# Reading a nanobody interface on an SgcJ/EcaC family oxidoreductase

The most distinctive residue at this site is an aspartate on a β-strand, whose neighbours in the fold include a leucine and the helix at the start of the chain. It belongs to the target, an SgcJ/EcaC family oxidoreductase from Actinomycetes, and the binder is a 120-residue nanobody. All structures and binding verdicts here are predictions, and none has been checked at the bench.

Target sequence: MVGLFERQAATWNAGDAAGYAACFTLDAEYVTWVGTRYRGRADIERSHAALFRRFLRGTTMRWEIISVRTLAGGTAVVLTRGDVAKPRPRRLTRVQTYVVVDSPEGLQVASFHNTRRRPLIESLSFRAAPQTRPAG

Starting nanobody: QVQLQESGGGLVQAGGSLRLSCAASGSISDDRTMGWYRQAPGKQRELVAAISLLRSPIYANSVKGRFTISRDNAANTVYLQMNSLKPEDTAVYYCNVRVYGYSGKKDDYWGQGTQVTVSS

In silico complex, binder last:
């Protein structure tokens, strides 16, 4: 699992859109923190090639695994904290879900969903409805 | 790179057991497949068993139910427990590690091999 995220970060940090997209399955689902959906490796590569030349230029990726839940059929659900920033993230403001498959080509991401934490909204919600606080 | 140290081979009577070990050293990704191949005299090298991070182990049909592959991820070590050994299992056993690089490259690393001889 760590090797997949190391490879993902290395390709991002190099601005290598083809290498980054190769971490995903051919038909992968990719949802950004703003809700943009890319469908398939080719769309992930094309979009990130443009982003690495502009808005993501010089950014580095950091990540931290929260949990790994193994499923049947060589599949895992992986929760992460992560972020990208220039030169590097000081905080990990994203919470992410990965569906990872073990294929003949190694571990690949079949689905990625990125969420930005909103701690002020979260705190207000918990004050107004304490029953919504997570148990764990 | 990756260096592989095999151990556990030897001479055993039919019906006996052996346990092969292969320790991988160096910089190694946990995104890998580890396994055992064997080559008998005059034959091609064949897959015996393989194990990856998320998939169930795979076995050659000739060893199913008799051989068990396992791993110790902390020690970067793969094991082959060989039970109910037959003379047909006589071969040089090779450890293999396949590491998946970015852009779809696969790098294979091989041990030097360990002899397993099963006498009648």
């Amino acid at each position: 699992m760590v090797g997949l995220f190391e490879r993902q970060a290395a390709t991002w940090n190099a601005g290598d859109a083809a290498g980054y997209a190769a971490c995903f399955t051919l038909d992968a689902e990719y949802v950004t923190w703003v809700g943009t959906r890319y469908r398939g490796r080719a769309d992930i590569e094309r979009s990130h090639a443009a982003l690495f030349r502009r808005f993501l230029r010089g950014t580095t990726m950091r990540w931290e695994i929260i949990s790994v839940r193994t499923l049947a059929g060589g599949t895992a659900v992986v929760l992460t904290r992560g972020d990208v920033a220039k030169p590097r993230p000081r905080r990990l403001t994203r919470v992410q879900t990965y569906v990872v498959v073990d294929s003949p080509e190694g571990l690949q991401v079949a689905s990625f969903h990125n969420t930005r934490r909103r701690p002020l909204i979260e705190s207000l919600s918990f004050r107004a409805a304490p029953q919504t606080r997570p148990a764990g | 790179q990756v260096q592989l140290q095999e151990s556990g081979g030897g001479l055993v009577q039919a019906g006996g057991s052996l346990r092969l070990s292969c320790a991988a050293s160096g910089s190694i990704s946990d995104d890998r497949t580890m396994g055992w191949y064997r080559q008998a005299p005059g034959k091609q090298r064949e897959l015996v068993a393989a194990i990856s991070l998320l998939r169930s182990p795979i076995y050659a049909n000739s060893v199913k139910g008799r051989f068990t592959i396992s791993r110790d991820n902390a020690a970067n070590t793969v094991y082959l427990q060989m039970n109910s050994l037959k003379p047909e299992d006589t071969a040089v056993y090779y450890c293999n590690v396949r590491v998946y690089g970015y852009s779809g490259k696969k790098d294979d690393y091989w041990g030097q091999g360990t002899q397993v001889t099963v006498s009648s």

Numbering runs sequentially along each chain, with no antibody scheme. The aspartate is target D102, and the nanobody's CDR2 lies against it. CDR1 meets the target's N-terminus, while CDR3 reaches along the first helix and over to the loop containing target E105. Each variant is compared with the parent, meaning the best design up to that point.

## 1. L53→D

Putting aspartate at CDR2 position 53 makes the nanobody less likely to bind, by the model. The parent's leucine rests against target M1, and its backbone hydrogen-bonds to target D102. The variant has no reliable docked position. A plausible reason is that the new carboxylate would sit close to that of D102, where like charges repel.

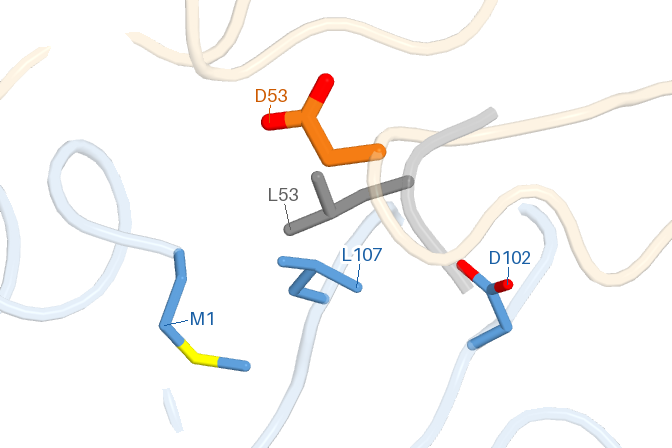
L53→D near target M1, D102 and L107, with the old side chain gray, the new one orange and target residues blue. Only one of the repeated predictions is pictured each time, with dashes for its possible hydrogen bonds; the text counts only contacts that most of the models share.

## 2. Y102→K

Lysine in place of CDR3's Y102 lowers the predicted chance of binding. The tyrosine lies against target T11 and D16 and hydrogen-bonds to D16, whereas the model cannot place the variant with confidence. Lysine could in principle pair with D16, but a flexible chain is probably a poor substitute for a flat ring with a polar tip.

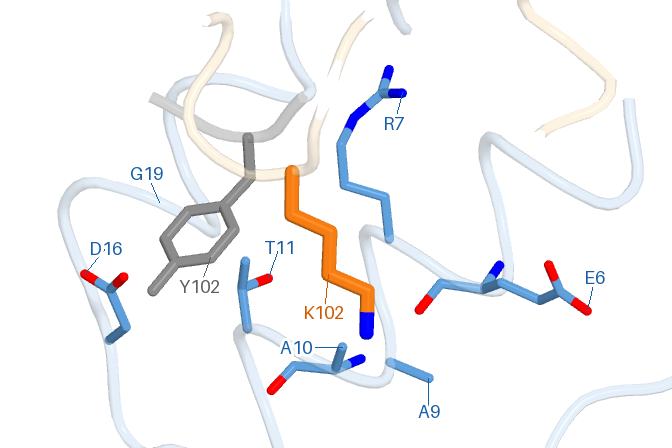
Y102→K overlaid on the parent's pose, with target residues including R7, A10, T11 and D16.

## 3. D30→S

With serine at CDR1 position 30, the model finds binding less likely. The aspartate hydrogen-bonds to the backbone of target M1, V2 and G3 and nestles against M1 and V2. No dependable pose remains after the replacement. The start of a helix exposes backbone NH groups and favors negative charge, so a short, neutral serine probably caps it less well.

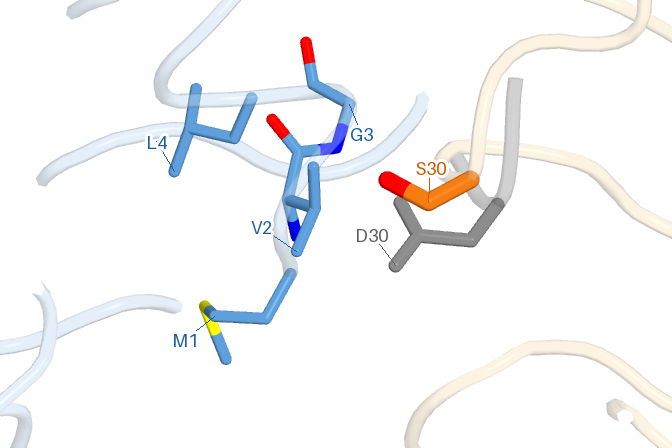
D30→S superimposed on the parent's pose beside target M1, V2, G3 and L4.

## 4. L54→Y

Changing CDR2's L54 to tyrosine gives a variant that is less likely to bind, by the model. The leucine sits among target G74, T75, A76, D102 and L107, with a backbone hydrogen bond to D102. The variant's placement is uncertain. A long, rigid ring may simply be too large for the space that leucine fills.

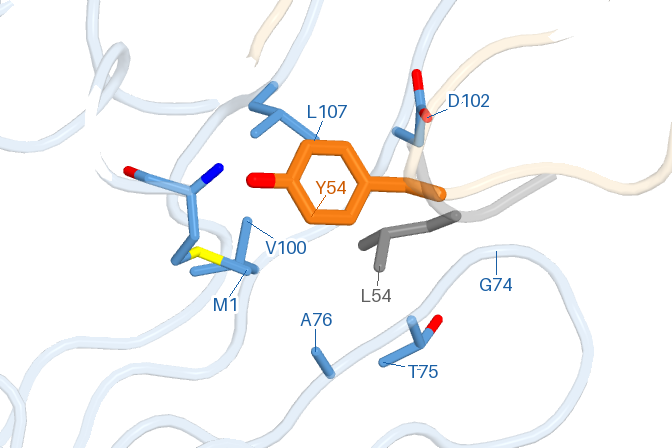
L54→Y overlaid on the parent's pose, with target residues including G74, T75, A76, D102 and L107.

## 5. S29→Q

Glutamine at CDR1 position 29 reduces the modelled likelihood of binding. The serine only grazes target G3, yet the variant fails to settle into a convincing complex. Such a marginal contact does not explain the result, though a longer side chain might disturb the loop that presents binder D30.

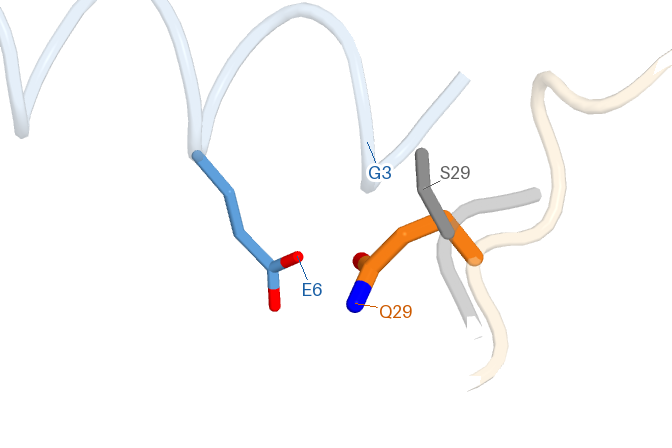
S29→Q laid onto the parent's pose next to target G3 and E6.

## 6. Y100→L

The model rates leucine at CDR3 position 100 as less likely to bind than tyrosine. In the parent, Y100 lies on target E105 and G106, and its backbone hydrogen-bonds to target R7. The leucine variant yields no trustworthy pose. It keeps the same backbone groups, so the inference is that something specific to the tyrosine side chain suits this loop.

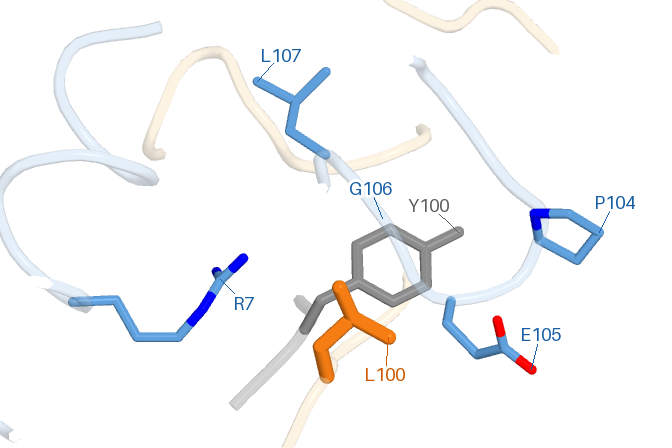
Y100→L superimposed on the parent's pose, with target R7, P104, E105, G106 and L107.

## 7. L54→I

Even isoleucine at binder position 54 makes predicted binding less likely. Leucine's fit against target G74 to A76, D102 and L107 gives way to an unresolved binding mode. The two side chains are equal in size and similarly hydrophobic, but isoleucine branches closer to the backbone. Together with the tyrosine result, this suggests that the spot selects for shape.

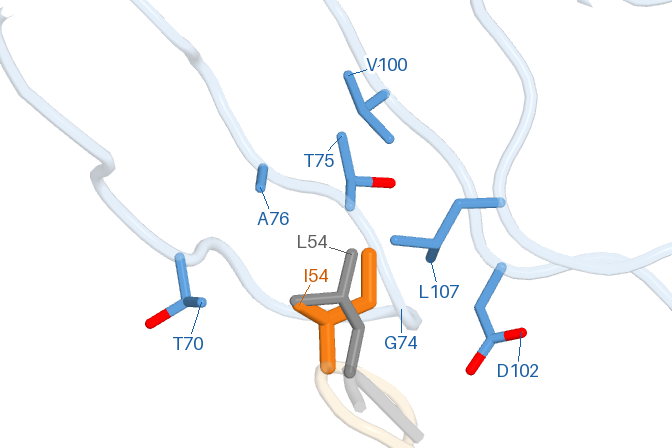
L54→I among target residues including G74, T75, A76, V100, D102 and L107.

## 8. R55→L

Replacing CDR2's R55 with leucine leaves the nanobody less likely to bind, by the model. The arginine leans on target D102 and hydrogen-bonds to its backbone, while the variant has no well-defined pose. Leucine cannot donate a side-chain hydrogen bond, and its nonpolar bulk may be unwelcome beside the aspartate.

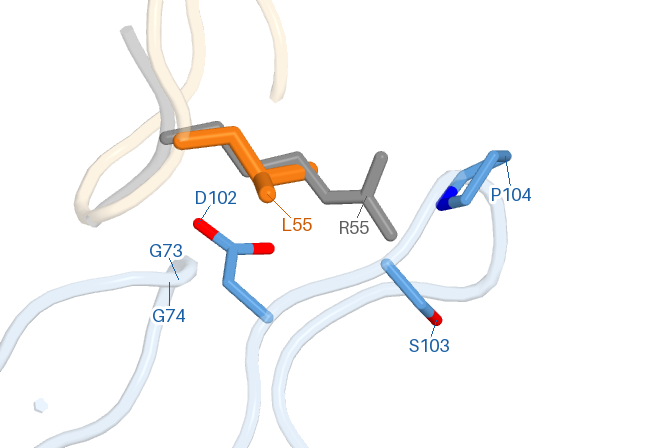
R55→L with target G73, G74, D102, S103 and P104.

## 9. L53→S

Serine at binder position 53 makes the design more likely to bind, by the model. The backbone hydrogen bond to target D102 survives, and the residue now touches target L107 instead of M1.

The rest of CDR2 adjusts too. Binder S52 comes to rest against D102, L54 reaches target V101, and S56 gains a hydrogen bond to D102, while R55 stops leaning on it. A small, neutral side chain seems to let the loop settle around the aspartate without the repulsion suspected for D53. This variant becomes the parent.

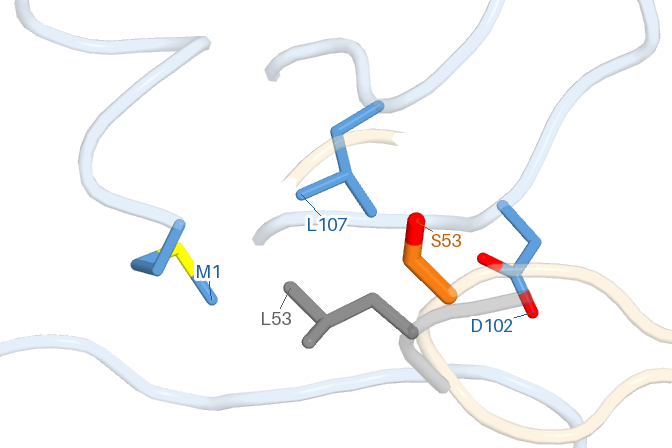
L53→S beside target M1, D102 and L107.

## 10. D30→S

On the parent carrying S53, serine at position 30 makes binding far less likely in the model. Binder D30 still holds the backbone of target M1, V2 and G3 in this parent, and without it the complex cannot be placed reliably. The rearranged CDR2 apparently does not make up for losing the helix cap.

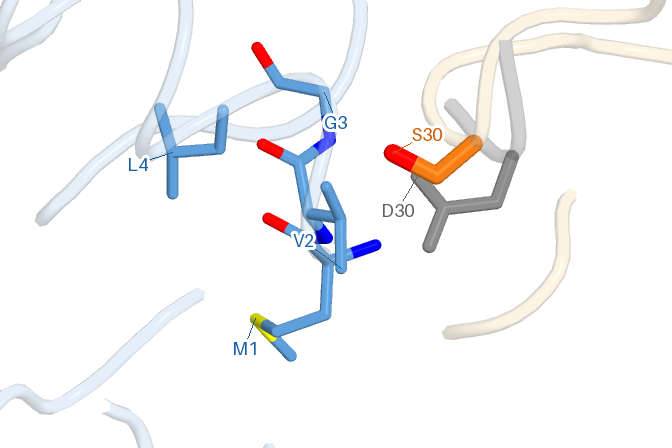
D30→S overlaid on the S53 parent's pose, with target M1, V2, G3 and L4.

## 11. Y102→A

Trimming binder Y102 to alanine sharply cuts the predicted chance of binding. In this parent the tyrosine lies against target A10, and the alanine variant finds no convincing pose. A methyl group probably cannot reach across to the helix. Since lysine also fared worse, length alone seems insufficient and the ring is likely to matter.

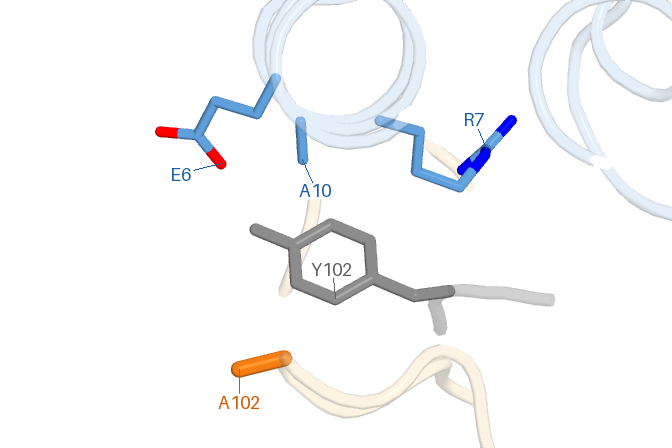
Y102→A laid onto the parent's pose near target E6, R7 and A10.

## 12. Y100→F

With phenylalanine at binder position 100, the variant is much less likely to bind, by the model. The tyrosine covers target E105 and G106, and removing just its hydroxyl leaves the docking uncertain. That hydroxyl has no identified hydrogen bond, so the contacts do not explain the size of the drop. Both leucine and phenylalanine lack a polar tip, which may count beside this charged loop.

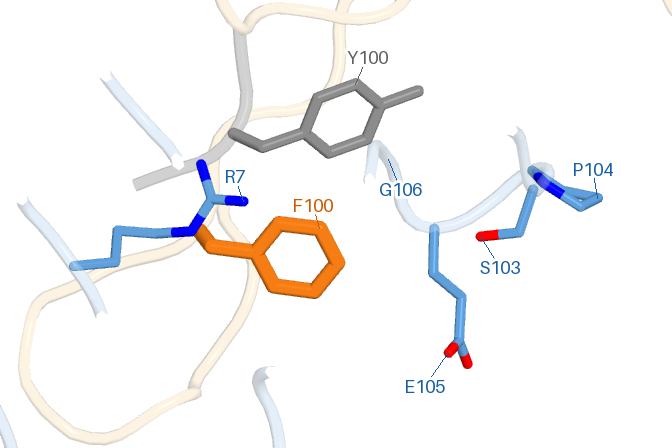
Y100→F with target R7, S103, P104, E105 and G106.

## 13. S53→T

Threonine at binder position 53 makes the nanobody far more likely to bind, by the model. Its contacts match those of serine: a backbone hydrogen bond to target D102 and a side chain against target L107. The contacts alone therefore do not account for the gain.

The extra methyl may fit L107 more snugly, or the branching may steady the loop. Either would fit a position that prefers a compact, neutral residue to leucine or aspartate. T53 is carried forward in the new parent.

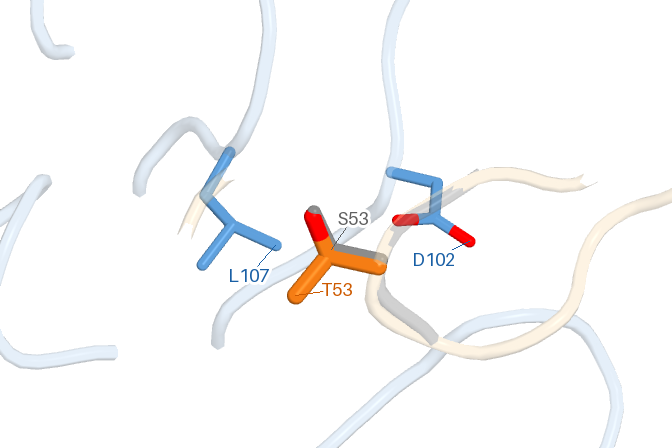
S53→T next to target D102 and L107.

## 14. G104→R

Arginine at CDR3 position 104 brings a large fall in the modelled likelihood of binding. The glycine has no lasting contact with the target. The arginine touches target A22 and forms a salt bridge with target E105, but it also approaches the positive charge of target R41. Meanwhile, binder Y102 loses its hydrogen bond to target D16.

The new salt bridge is presumably outweighed by the repulsion and the lost bond. Giving up glycine's flexibility could also contribute.

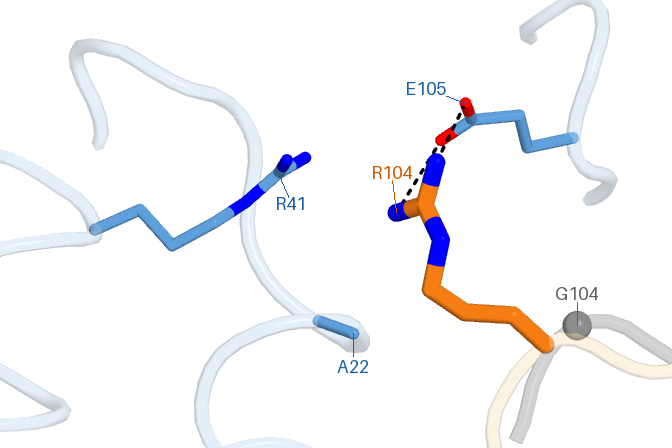
G104→R with target A22, R41 and E105.

## 15. D30→S

Serine at position 30, now on the parent carrying T53, is far less likely to bind according to the model. The aspartate's hydrogen bonds to the backbone of target M1, V2 and G3 again give way to an indeterminate pose. The same direction of change on three parents supports the view that this cap is needed with any of the CDR2 sequences paired with it.

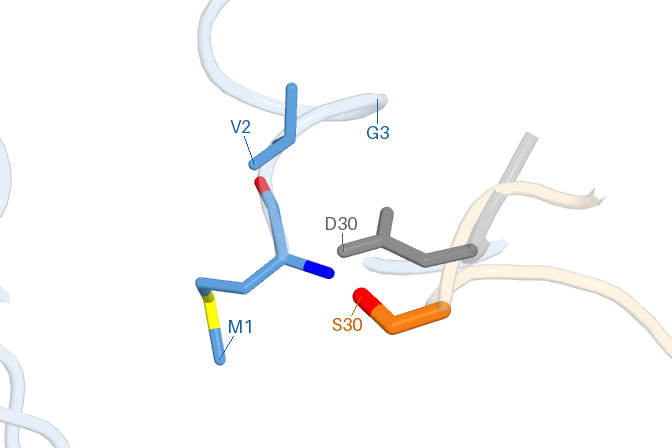
D30→S superimposed on the T53 parent's pose beside target M1, V2 and G3.

## 16. R55→G

Glycine at binder position 55 leaves the design about as likely to bind as its parent, by the model. Here R55 hydrogen-bonds to target D102 through its own backbone, and glycine does the same.

The arginine side chain therefore looks dispensable in this parent. Leucine's earlier setback may reflect its nonpolar bulk, or the greater role of arginine in the starting loop, and the different parents prevent separating these explanations. The parent keeps R55.

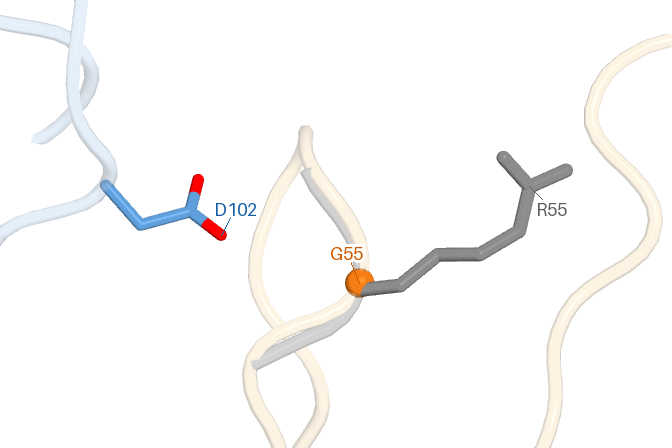
R55→G beside target D102.

## The final design and what the target wants

The best design overall is variant 13, which differs from the start only by L53→T, reached by way of serine. It has a confidently modelled interface and is predicted to be far more likely to bind than the starting nanobody.

Final nanobody: QVQLQESGGGLVQAGGSLRLSCAASGSISDDRTMGWYRQAPGKQRELVAAISTLRSPIYANSVKGRFTISRDNAANTVYLQMNSLKPEDTAVYYCNVRVYGYSGKKDDYWGQGTQVTVSS

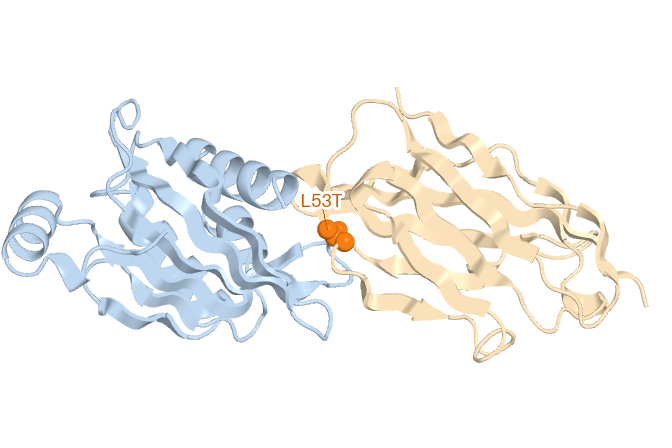
The whole final complex, with the target pale blue, the binder pale orange and the side chain that differs from the start shown as orange spheres.

The predictions favor a CDR2 that wraps around target D102, with backbone hydrogen bonds from binder positions 53 to 56 and a further hydrogen bond from S56. Position 53 does best with a compact, neutral side chain against target L107, especially threonine. Position 54 wants leucine's shape among target G74 to A76, V101 and L107. With T53 in place, position 55 accepts arginine or glycine.

In CDR1, they favor aspartate at position 30 to cap the target's first helix. In CDR3, they favor tyrosine at 100 over target E105 and G106, and tyrosine at 102 against target A10 and T11, with a hydrogen bond to D16. Binder D31 pairs with target R7 and binder K106 with target E105, although neither salt bridge was tested by replacement.

The predictions argue against negative charge at binder position 53, leucine at 55, and longer side chains where S29 and G104 sit, particularly a positive one near target R41. They also warn against assuming that similar residues are interchangeable here, since both L54→I and Y100→F reduce the modelled chance of binding.